# Reading a Binder Interface: Helices Against a Bacterial Defense Protein

## The surface under the binder

The binder covers a patch of the target that is greasy in the middle and charged around the rim. The target is the abortive infection bacteriophage resistance protein from Bacteria, a kind of protein that helps bacteria resist phage. The binder is a small helical protein of 67 residues. Everything here is computed, not measured: the structures are predictions, and each verdict on binding reflects how a structure prediction model judged the interface. Whether any of these designs binds in reality is unknown.

Target sequence: MQIDDPLRAERKLAQLGYYRLSGFWYPAREFKMSGQQQELCEVTGKPLRLDTFHAATAFDAAVGVYKFDKQLRMLMLDAIERLEVHLKTVMAHEVGYHDPMAYTNAKFVLRKWTQTYTDGRGNLRNKWTEWSQKQQSHIVRSREDCIQWHLRSGKSIPVWVAVEAWDFGDLSEFFELLSHKYQNLIVARLGLDNARILSRWMQQTSHLRNRCAHHARIWNQASPNPLGVSADPYFQKLGLDQQALTRLYGLVAVMWFLLQKFAPGSTWINDVADLIDTKPDMPGCTFKAMGFPDETGFPRKRFGLG

Starting binder sequence: MEFTEEEKEEMREEMKKRLRKKAKEEGFDPDEISEMIALLELYFELNGFEDPSVNDEVIEMIIKEFR

Predicted starting complex, target first:
């Protein structure tokens, strides 16, 4: 039995295009056998037609991209979870050192966020009030053991406990509310020198996390809000052009920058490189669509990888 | 036969509705159904919307992939 012959024929059809070799599936018929569609599809049992053949081949291609994207989502979530835990620690430390209840105290918040203003849609807003109500709701609804113990005990909830009720989006919002003094302290601890850069990184990482959690594809998504990068030499050699800073590659770069600060044994970037190099070979699924600098694969040398 | 963009969107939403219904009837959980919808959306994106006459076959192929 020649088991390899059908599989080889399928690979050749994928390489040369469906229509030019459709007759290859039909030993008794040629590709240019005009108007004669008497062969049966082995999958459906119906007479094989070009549109039925195209749909099955198109489906197999879609499955390949889907599996690749699902693996990407899982790998991104792994890094995001580690970043979330670390950011909780850093932010709770920097404000909690001064006041365990700092997250309830407007003294730590940028003054303009404690004042009512009119947004671009004409609505009256107060970000401090909105956030305070939101985090109180999160604490009351939290299932975290440490939070529940504090509530039942009648104890105040210090910031290093309260952060356990927060998700990545809550961390991003809290950082944006903080006065420049505390933003700069947090930024410095993370090896950065610009609070606006970190704020943008947290916002875009939060968006990525939400897409992953909702089973949305991420491989080709673009953001209207590009990431910034610091002057750190790490970024200078990565080939992060404007497109990259709106796509997955930019997020991989910034997440890896942060991971290296607190997880020196992590192999995450190697796992990303290996997965990216399994990208399906089909039209529209390109390395450039993910924001990488060229079509040769994950840029391992730029990251100091072998 | 060519379809307008509005007609194509209506057909895509009808296919999602059929897929959800069949998957729920077969006992798939909501997370699995969300992944099936993601696969269907990728199918539309990569192939463009052409001919709905194969819609039942595509839905069955998706369900088979998750069995």
């Amino acid at each position: 039995m020649q088991i390899d012959d059908p599989l080889r024929a399928e690979r050749k059809l994928a390489q040369l295009g469906y229509y030019r070799l459709s007759g290859f599936w039909y030993p008794a018929r040629e590709f240019k056998m005009s108007g004669q569609q008497q062969e049966l599809c082995e999958v459906t049992g119906k007479p094989l037609r070009l549109d039925t053949f195209h749909a099955a081949t198109a489906f197999d291609a879609a499955v390949g991209v889907y599996k690749f994207d699902k693996q990407l989502r899982m790998l991104m979530l792994d890094a995001i979870e580690r970043l979330e835990v670390h950011l909780k620690t850093v932010m709770a430390h920097e404000v909690g050192y001064h006041d365990p209840m700092a997250y309830t105290n407007a003294k730590f918040v940028l003054r303009k966020w404690t004042q009512t203003y009119t947004d671009g849609r004409g609505n009256l807003r107060n970000k401090w009030t909105e956030w305070s109500q939101k985090q109180q709701s999160h604490i009351v609804r939290s299932r975290e053991d440490c939070i529940q113990w504090h509530l039942r005990s009648g104890k105040s909830i210090p910031v290093w406990v309260a952060v356990e009720a927060w998700d990545f989006g809550d961390l991003s919002e809290f950082f944006e509310l903080l006065s420049h003094k505390y933003q700069n302290l947090i930024v410095a601890r993370l090896g950065l020198d610009n609070a606006r850069i970190l704020s943008r990184w947290m916002q875009q990482t939060s968006h990525l996390r939400n897409r992953c959690a909702h089973h949305a594809r991420i491989w080709n998504q673009a953001s209207p809000n590009p990431l910034g990068v610091s002057a750190d030499p790490y970024f200078q050699k990565l080939g992060l052009d404007q497109q990259a800073l709106t796509r997955l590659y930019g997020l991989v770069a910034v997440m890896w920058f942060l991971l290296q600060k607190f997880a020196p044994g992590s192999t995450w970037i190697n796992d990303v490189a290996d997965l990216i190099d399994t990208k399906p070979d089909m039209p529209g699924c390109t390395f450039k669509a993910m924001g990488f600098p060229d079509e040769t694969g994950f840029p391992r040398k730029r990251f100091g990888l072998g | 036969m060519e379809f307008t963009e509005e007609e194509k969107e209506e057909m895509r939403e009808e296919m999602k509705k059929r897929l959800r219904k069949k998957a729920k009837e077969e006992g798939f959980d909501p997370d699995e159904i969300s992944e099936m919808i993601a696969l269907l959306e990728l199918y539309f994106e990569l192939n463009g919307f052409e001919d709905p006459s194969v819609n039942d076959e595509v839905i069955e192929m998706i369900i088979k992939e998750f069995r």

On the target, helix residues A55, A58, F59, A62, V63, V65 and Y66 form the greasy middle. Positive charge surrounds it, from K67, K70 and R73 on the helices and R217 on a loop, with H215 close by. The binder meets this patch with its second and third helices. In helix 2, L39, L42, Y43 and L46 cover the greasy middle, while E35 pairs with R73 and E45 with R217. In helix 3, V54, M61, I62 and F66 add more greasy contact, and E65 pairs with K67.

Each design below changes the running best, which at first is the starting binder. A substitution is carried forward only when its design replaces the running best.

## The edge near T52

The first design makes one substitution in helix 3 of the binder, E to D at position 57. It is predicted to be tolerated, with binding about the same, and the running best stays as it is. E57 only grazes the target's T52, and D57 lightly touches T44 and T52. Aspartate keeps the negative charge on a shorter side chain, so a small effect at such a slight contact is perhaps unsurprising.

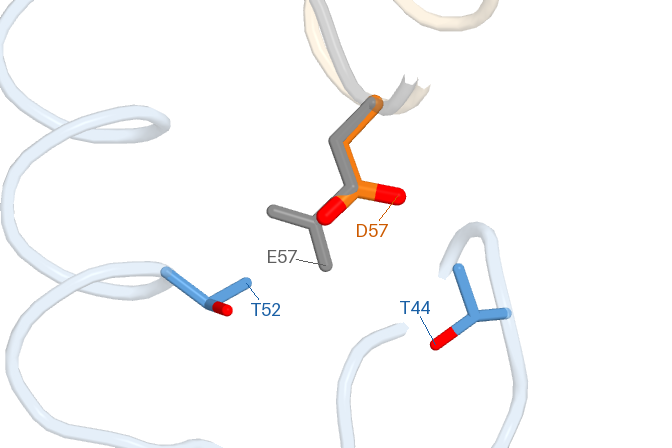
E57D in close-up, with the old side chain in gray, the new one in orange and target residues T44 and T52 in blue. In every panel, a dashed line is a polar contact in that particular model; the text goes by what most predictions agree on, which may be fewer bonds.

## The charged rim at R73

The next design substitutes E to K at position 35, in the middle of the interface on helix 2. By the model, it is much less likely to bind, and it is not carried forward. E35 does several jobs: it hydrogen-bonds to the target's Y66 and H215, lies against both, and forms a salt bridge with R73. With K35 the model finds no settled placement for the binder, so there are no new contacts to compare. A likely reason is charge, since lysine puts a positive group where the target already presents R73.

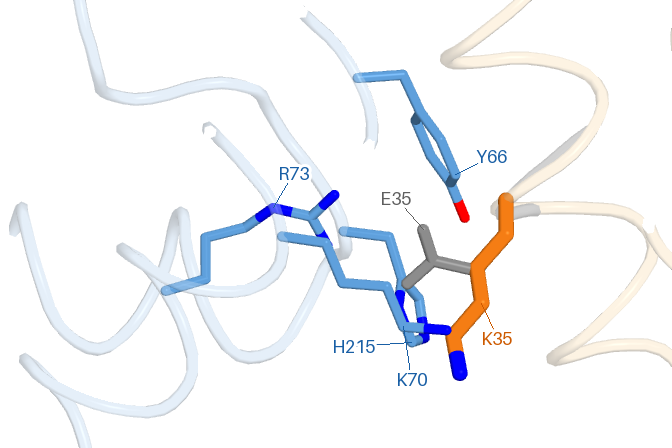
E35K in close-up, with target residues Y66, K70, R73 and H215.

## The end of helix 3, over V63 and Y66

Position 65 lies near the end of helix 3, and here the substitution is E to F. Predicted affinity is higher, and this design becomes the running best. E65 touches V63 and pairs with K67 through a salt bridge. F65 gives up that pairing but lies against V63, Y66 and K67. The pose also moves, bringing L42 against R217 and M61 against A55. The large aromatic ring probably suits this mostly greasy spot better than a charged group does, though the shift in pose may contribute.

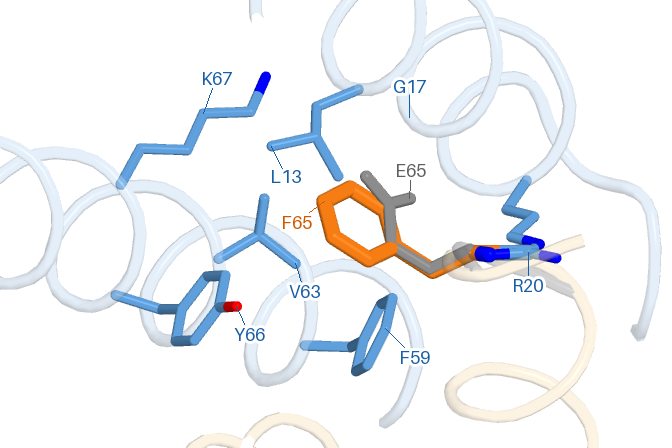
E65F in close-up, with target residues including V63, Y66 and K67.

Next door, the following design substitutes F to A at position 66. This is predicted to be strongly damaging, and F66 stays. In the running best, F66 rests against the target's Y66; A66 has no lasting contact with the target. The pose shifts too, and a salt bridge between the binder's E57 and the target's R49 disappears. The simplest inference is one of size: alanine is too small to replace what the phenylalanine ring covers.

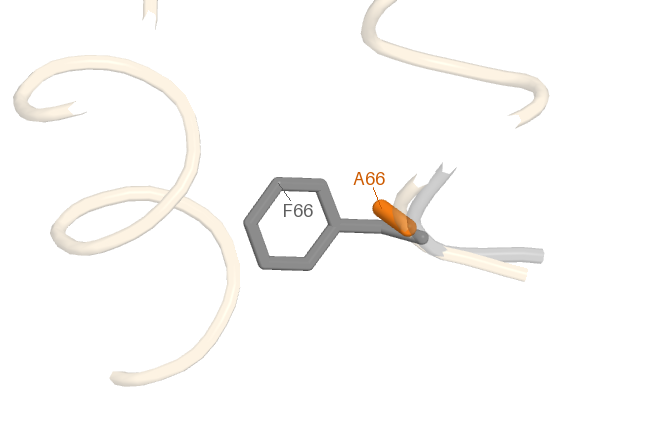
F66A in close-up, with no target residue close enough to be drawn.

## Helix 2 beside H215

Position 38 faces Y66 and H215 from helix 2, and the substitution is A to N. The model rates this design more likely to bind, and it becomes the running best. A38 makes only light contact with the two target residues. N38 lies against Y66, and its side chain hydrogen-bonds to the backbone of H215. A polar side chain that can hydrogen-bond plausibly makes better use of this spot than a small greasy one. The E57 salt bridge with R49 is absent here as well, so losing it does not by itself mark a poor prediction.

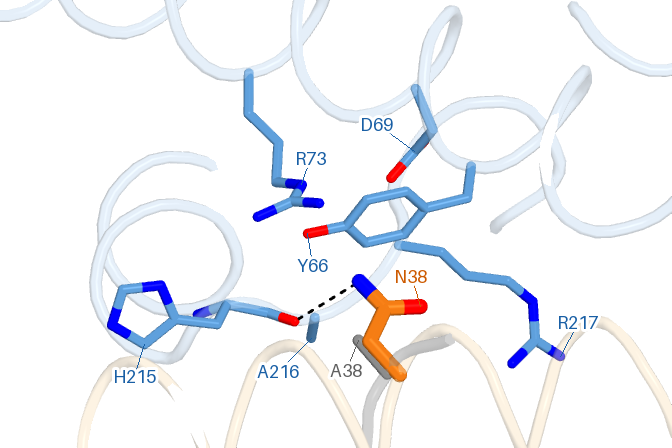
A38N in close-up, with target residues including Y66, H215 and R217.

## Across both helices

Four substitutions now arrive together: N to S at position 38, E to F at 45, M to L at 61 and F to I at 65. The combination is predicted to diminish binding severely, and none of it is kept. All four positions touch the target in the running best. N38 meets Y66 and H215, E45 holds R217 and N220, M61 covers A56 and F59, and F65 reaches G17, V63, Y66 and K67. The model finds no dependable arrangement for the new version, and nothing here shows which substitution does the harm.

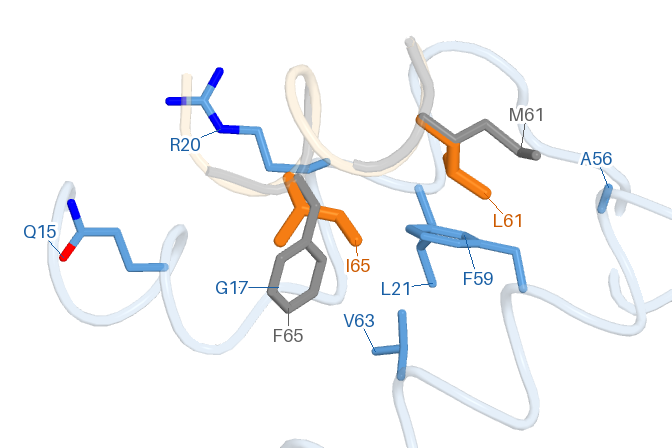
F65I and M61L in close-up, with target residues including A56, F59 and V63.

Another set of four falls entirely within helix 2: D to N at position 31, E to Q at 32, N to W at 38 and N to V at 47. This design is also much less likely to bind, by the model, and the running best is unchanged. D31 hydrogen-bonds to H215, E32 comes near Q15, N38 holds Y66 and H215, and N47 sits against A58. No trustworthy pose emerges for the variant. Two negative charges vanish and a bulky tryptophan comes in, but the effects cannot be separated.

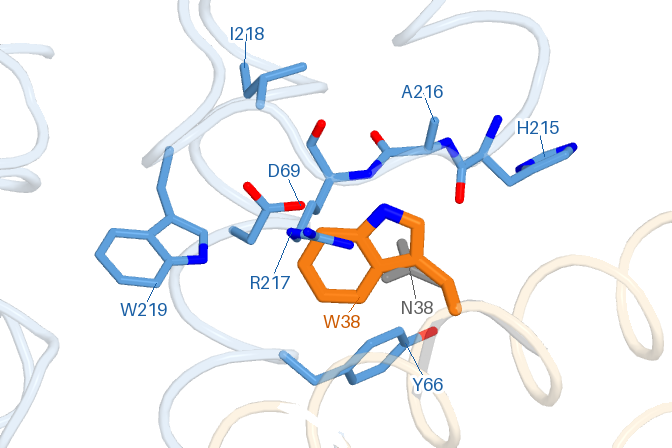
N38W in close-up, with target residues including Y66, H215 and R217.

The next group is spread more widely: E to Q at position 13, D to S at 29, L to T at 42 and V to L at 58. Predicted affinity is higher, and all four substitutions enter the running best. Positions 13 and 29 have no steady contact with the target before or after. At 42, leucine touches V65, Y66 and R217, while threonine touches A62 and V65. At 58, valine makes no steady contact, but the larger leucine reaches F59. The pose shifts, E45 gains contact with R217, and F65 loses its contact with Y66. The gain belongs to the group, and L58's new contact is only one possible contributor.

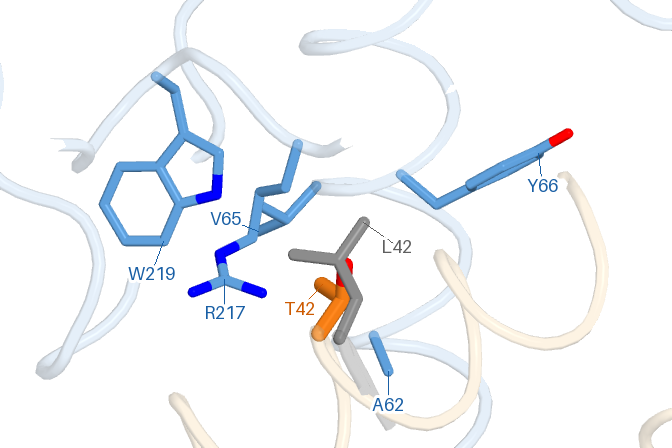
L42T in close-up, with target residues including A62, V65, Y66 and R217.

## The loop at H215 and R217

Position 34, on helix 2, is substituted from S to G. The predicted effect is close to neutral, and S34 stays. The serine lies against H215, whereas glycine, with no side chain, only brushes it. As the pose shifts, E35 picks up contact with K70 and N38 loses contact with R217. The serine's contact seems to matter little to the prediction.

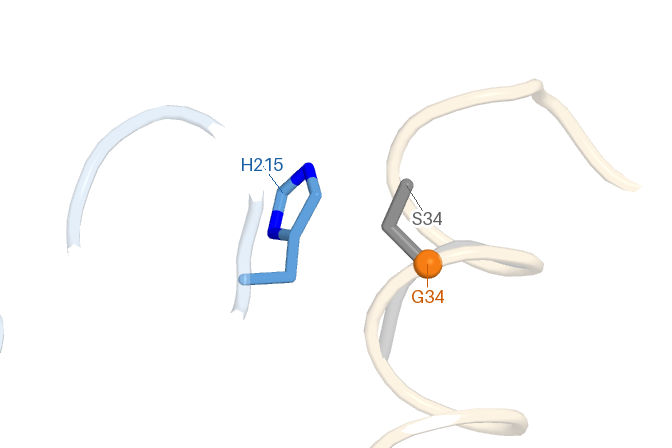
S34G in close-up, with target residue H215.

Farther along the same helix, the substitution is E to A at position 45. It too is predicted to be tolerated, leaving the running best in place. E45 has a salt bridge with R217 and a hydrogen bond to N220; A45 keeps only faint contact with R217, W219 and N220. The contacts alone would suggest a larger cost. The model apparently does not depend heavily on this charge pair.

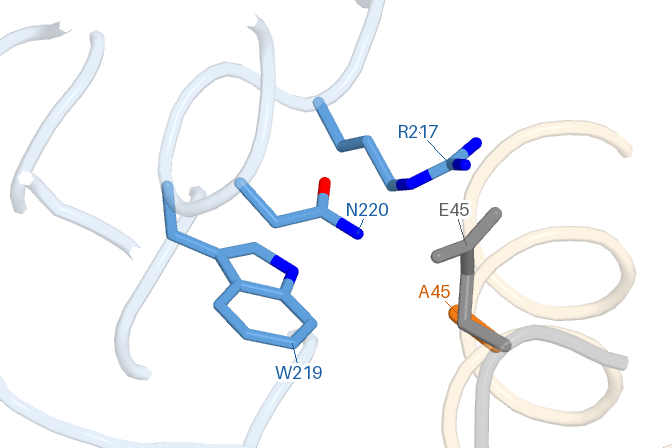
E45A in close-up, with target residues R217, W219 and N220.

## Y66 and its charged neighbors

Position 35 returns, this time with E to L. This design is less likely to bind, by the model, and E35 is retained. L35 still lies against Y66 and H215, but the hydrogen bonds to both and the salt bridge with R73 are gone. Contact without charge or polarity therefore appears insufficient here. The predicted loss is smaller than with lysine, which fits a site that favors negative charge.

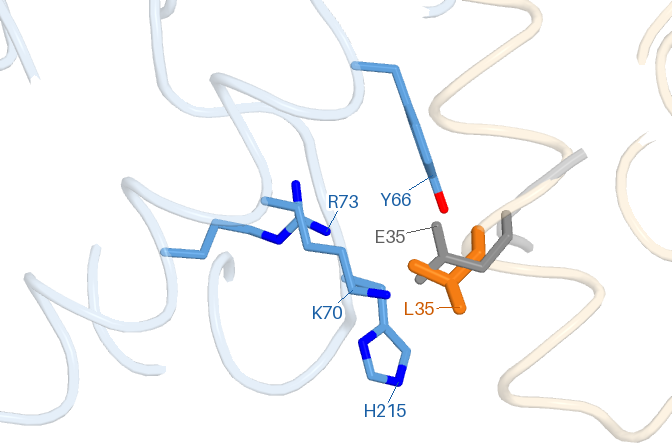
E35L in close-up, with target residues Y66, K70, R73 and H215.

A further design combines E to Q at position 45, K to Q at 64, F to L at 65 and F to Y at 66. It is predicted to be severely damaging, and the running best stands. E45 pairs with R217, K64 lightly touches V43, F65 lies against V63 and K67, and F66 against Y66. The model cannot place the variant with any assurance. Since E45 tolerates alanine when changed alone, the loss of its charge is an unlikely sole cause, but the other three remain entangled.

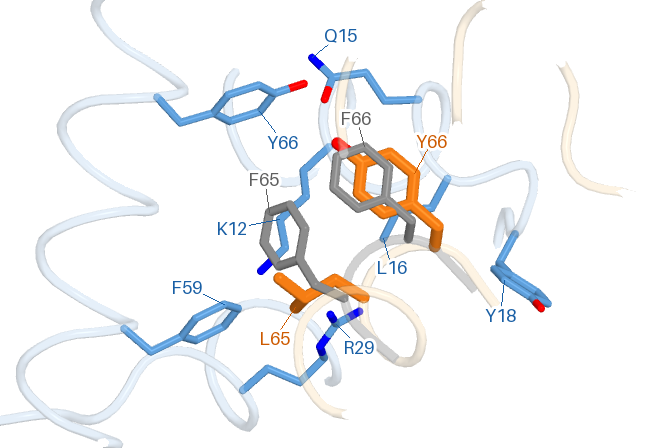
F65L and F66Y in close-up, with target residues including F59 and Y66.

## Positions away from the contact surface

At position 44 on helix 2, the substitution is F to M. Predicted binding is essentially unchanged, and F44 stays. Neither side chain has steady contact with the target. The pose moves and E45 loses some contact with R217, without much consequence for the prediction.

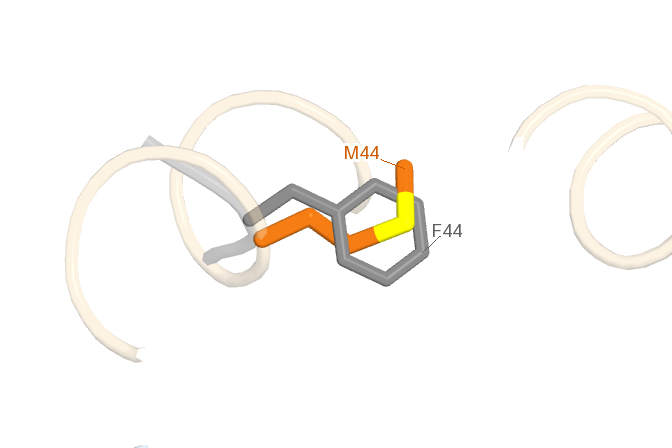
F44M in close-up, with no target residue close enough to be drawn.

On helix 1, the substitution is M to I at position 15. The model sees little difference, so M15 remains. Both residues are greasy, and neither steadily touches the target, although the pose shifts somewhat.

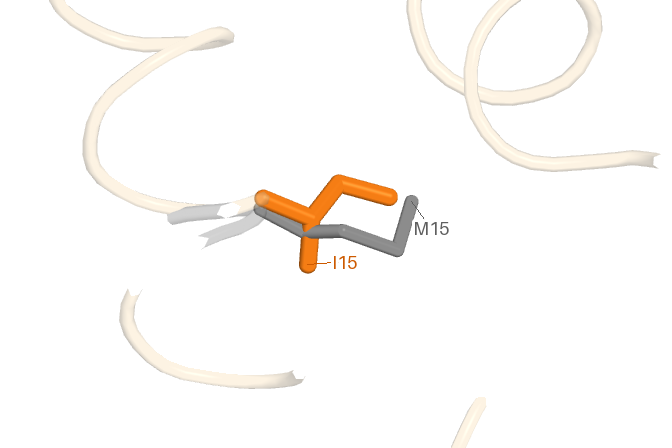
M15I in close-up, with no target residue close enough to be drawn.

Near the start of the chain, E to K at position 2 reverses a charge. The prediction again holds about level, and E2 is kept. Neither residue meets the target. F65 regains contact with Y66 as the pose shifts, yet this brings no clear gain. Position matters: the same swap at 35, beside R73, is predicted to be very costly.

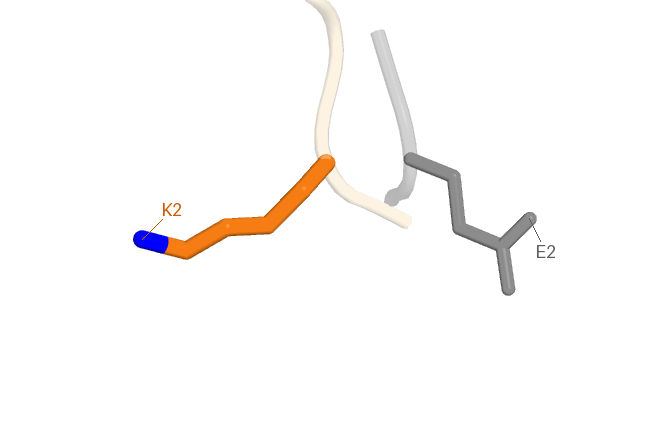
E2K in close-up, with no target residue close enough to be drawn.

## Helix 2 and the end of the chain

This design joins E to V at position 35, T to I at 42, F to W at 66 and R to M at 67. It is predicted to diminish binding greatly, and the running best is unchanged. E35 holds Y66, H215 and R73, T42 touches A62 and V65, F66 covers Y66, and R67 has no steady contact. The variant gets no reliable pose. Losing the charge at 35 is a plausible contributor, given the leucine result, but the group does not isolate it.

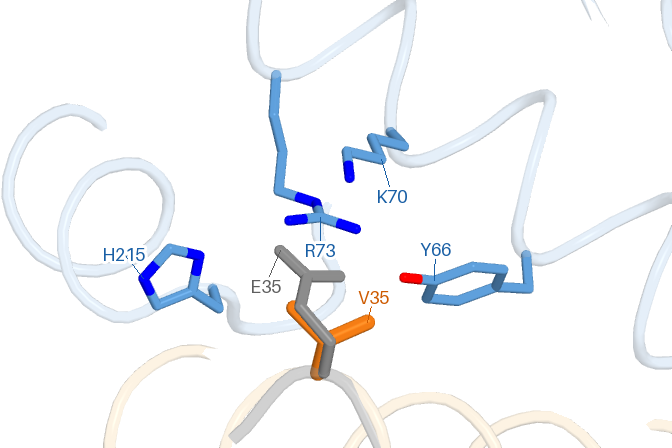
E35V in close-up, with target residues Y66, K70, R73 and H215.

## The complete interface

The overall best is the design that brought in Q13, S29, T42 and L58, on top of the earlier F65 and N38. It is predicted to be far more likely to bind than the starting binder, and the model is confident in its interface.

Final binder sequence: MEFTEEEKEEMRQEMKKRLRKKAKEEGFSPDEISEMINLLETYFELNGFEDPSVNDELIEMIIKFFR

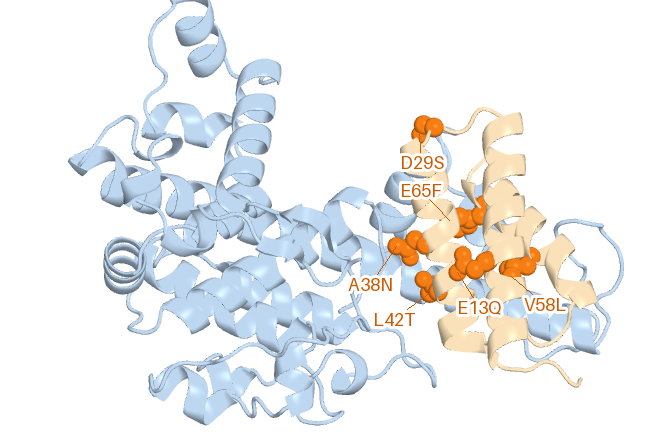
The whole final complex, with the target in pale blue, the binder in pale orange and the side chains that differ from the start as orange spheres.

## What this target wants from a binder

The predictions favor a binder with a greasy center and a negative rim. L39, Y43 and L46 on helix 2, with L58, M61 and I62 on helix 3, surround F59 and its small neighbors. Most were never varied alone, so their importance is inferred from contacts.

The clearest single lesson is at position 35, which favors glutamate: leucine is predicted to be worse and lysine far worse. Position 66 needs more than alanine, and phenylalanine is the best choice seen. Tyrosine and tryptophan appeared there only within failing groups, so neither is ruled out. Position 65 favors phenylalanine over glutamate; leucine and isoleucine were likewise tried only in groups. Position 38 favors asparagine over alanine, probably for its hydrogen bond to H215, while serine and tryptophan remain unresolved.

Other contacts look more forgiving. S34 and E45 can each be trimmed alone with little predicted change, perhaps because E41 also forms a salt bridge with R217. The advice is to avoid positive charge beside R73, keep a large aromatic ring over Y66, and change contact residues one at a time when the aim is to learn which one matters.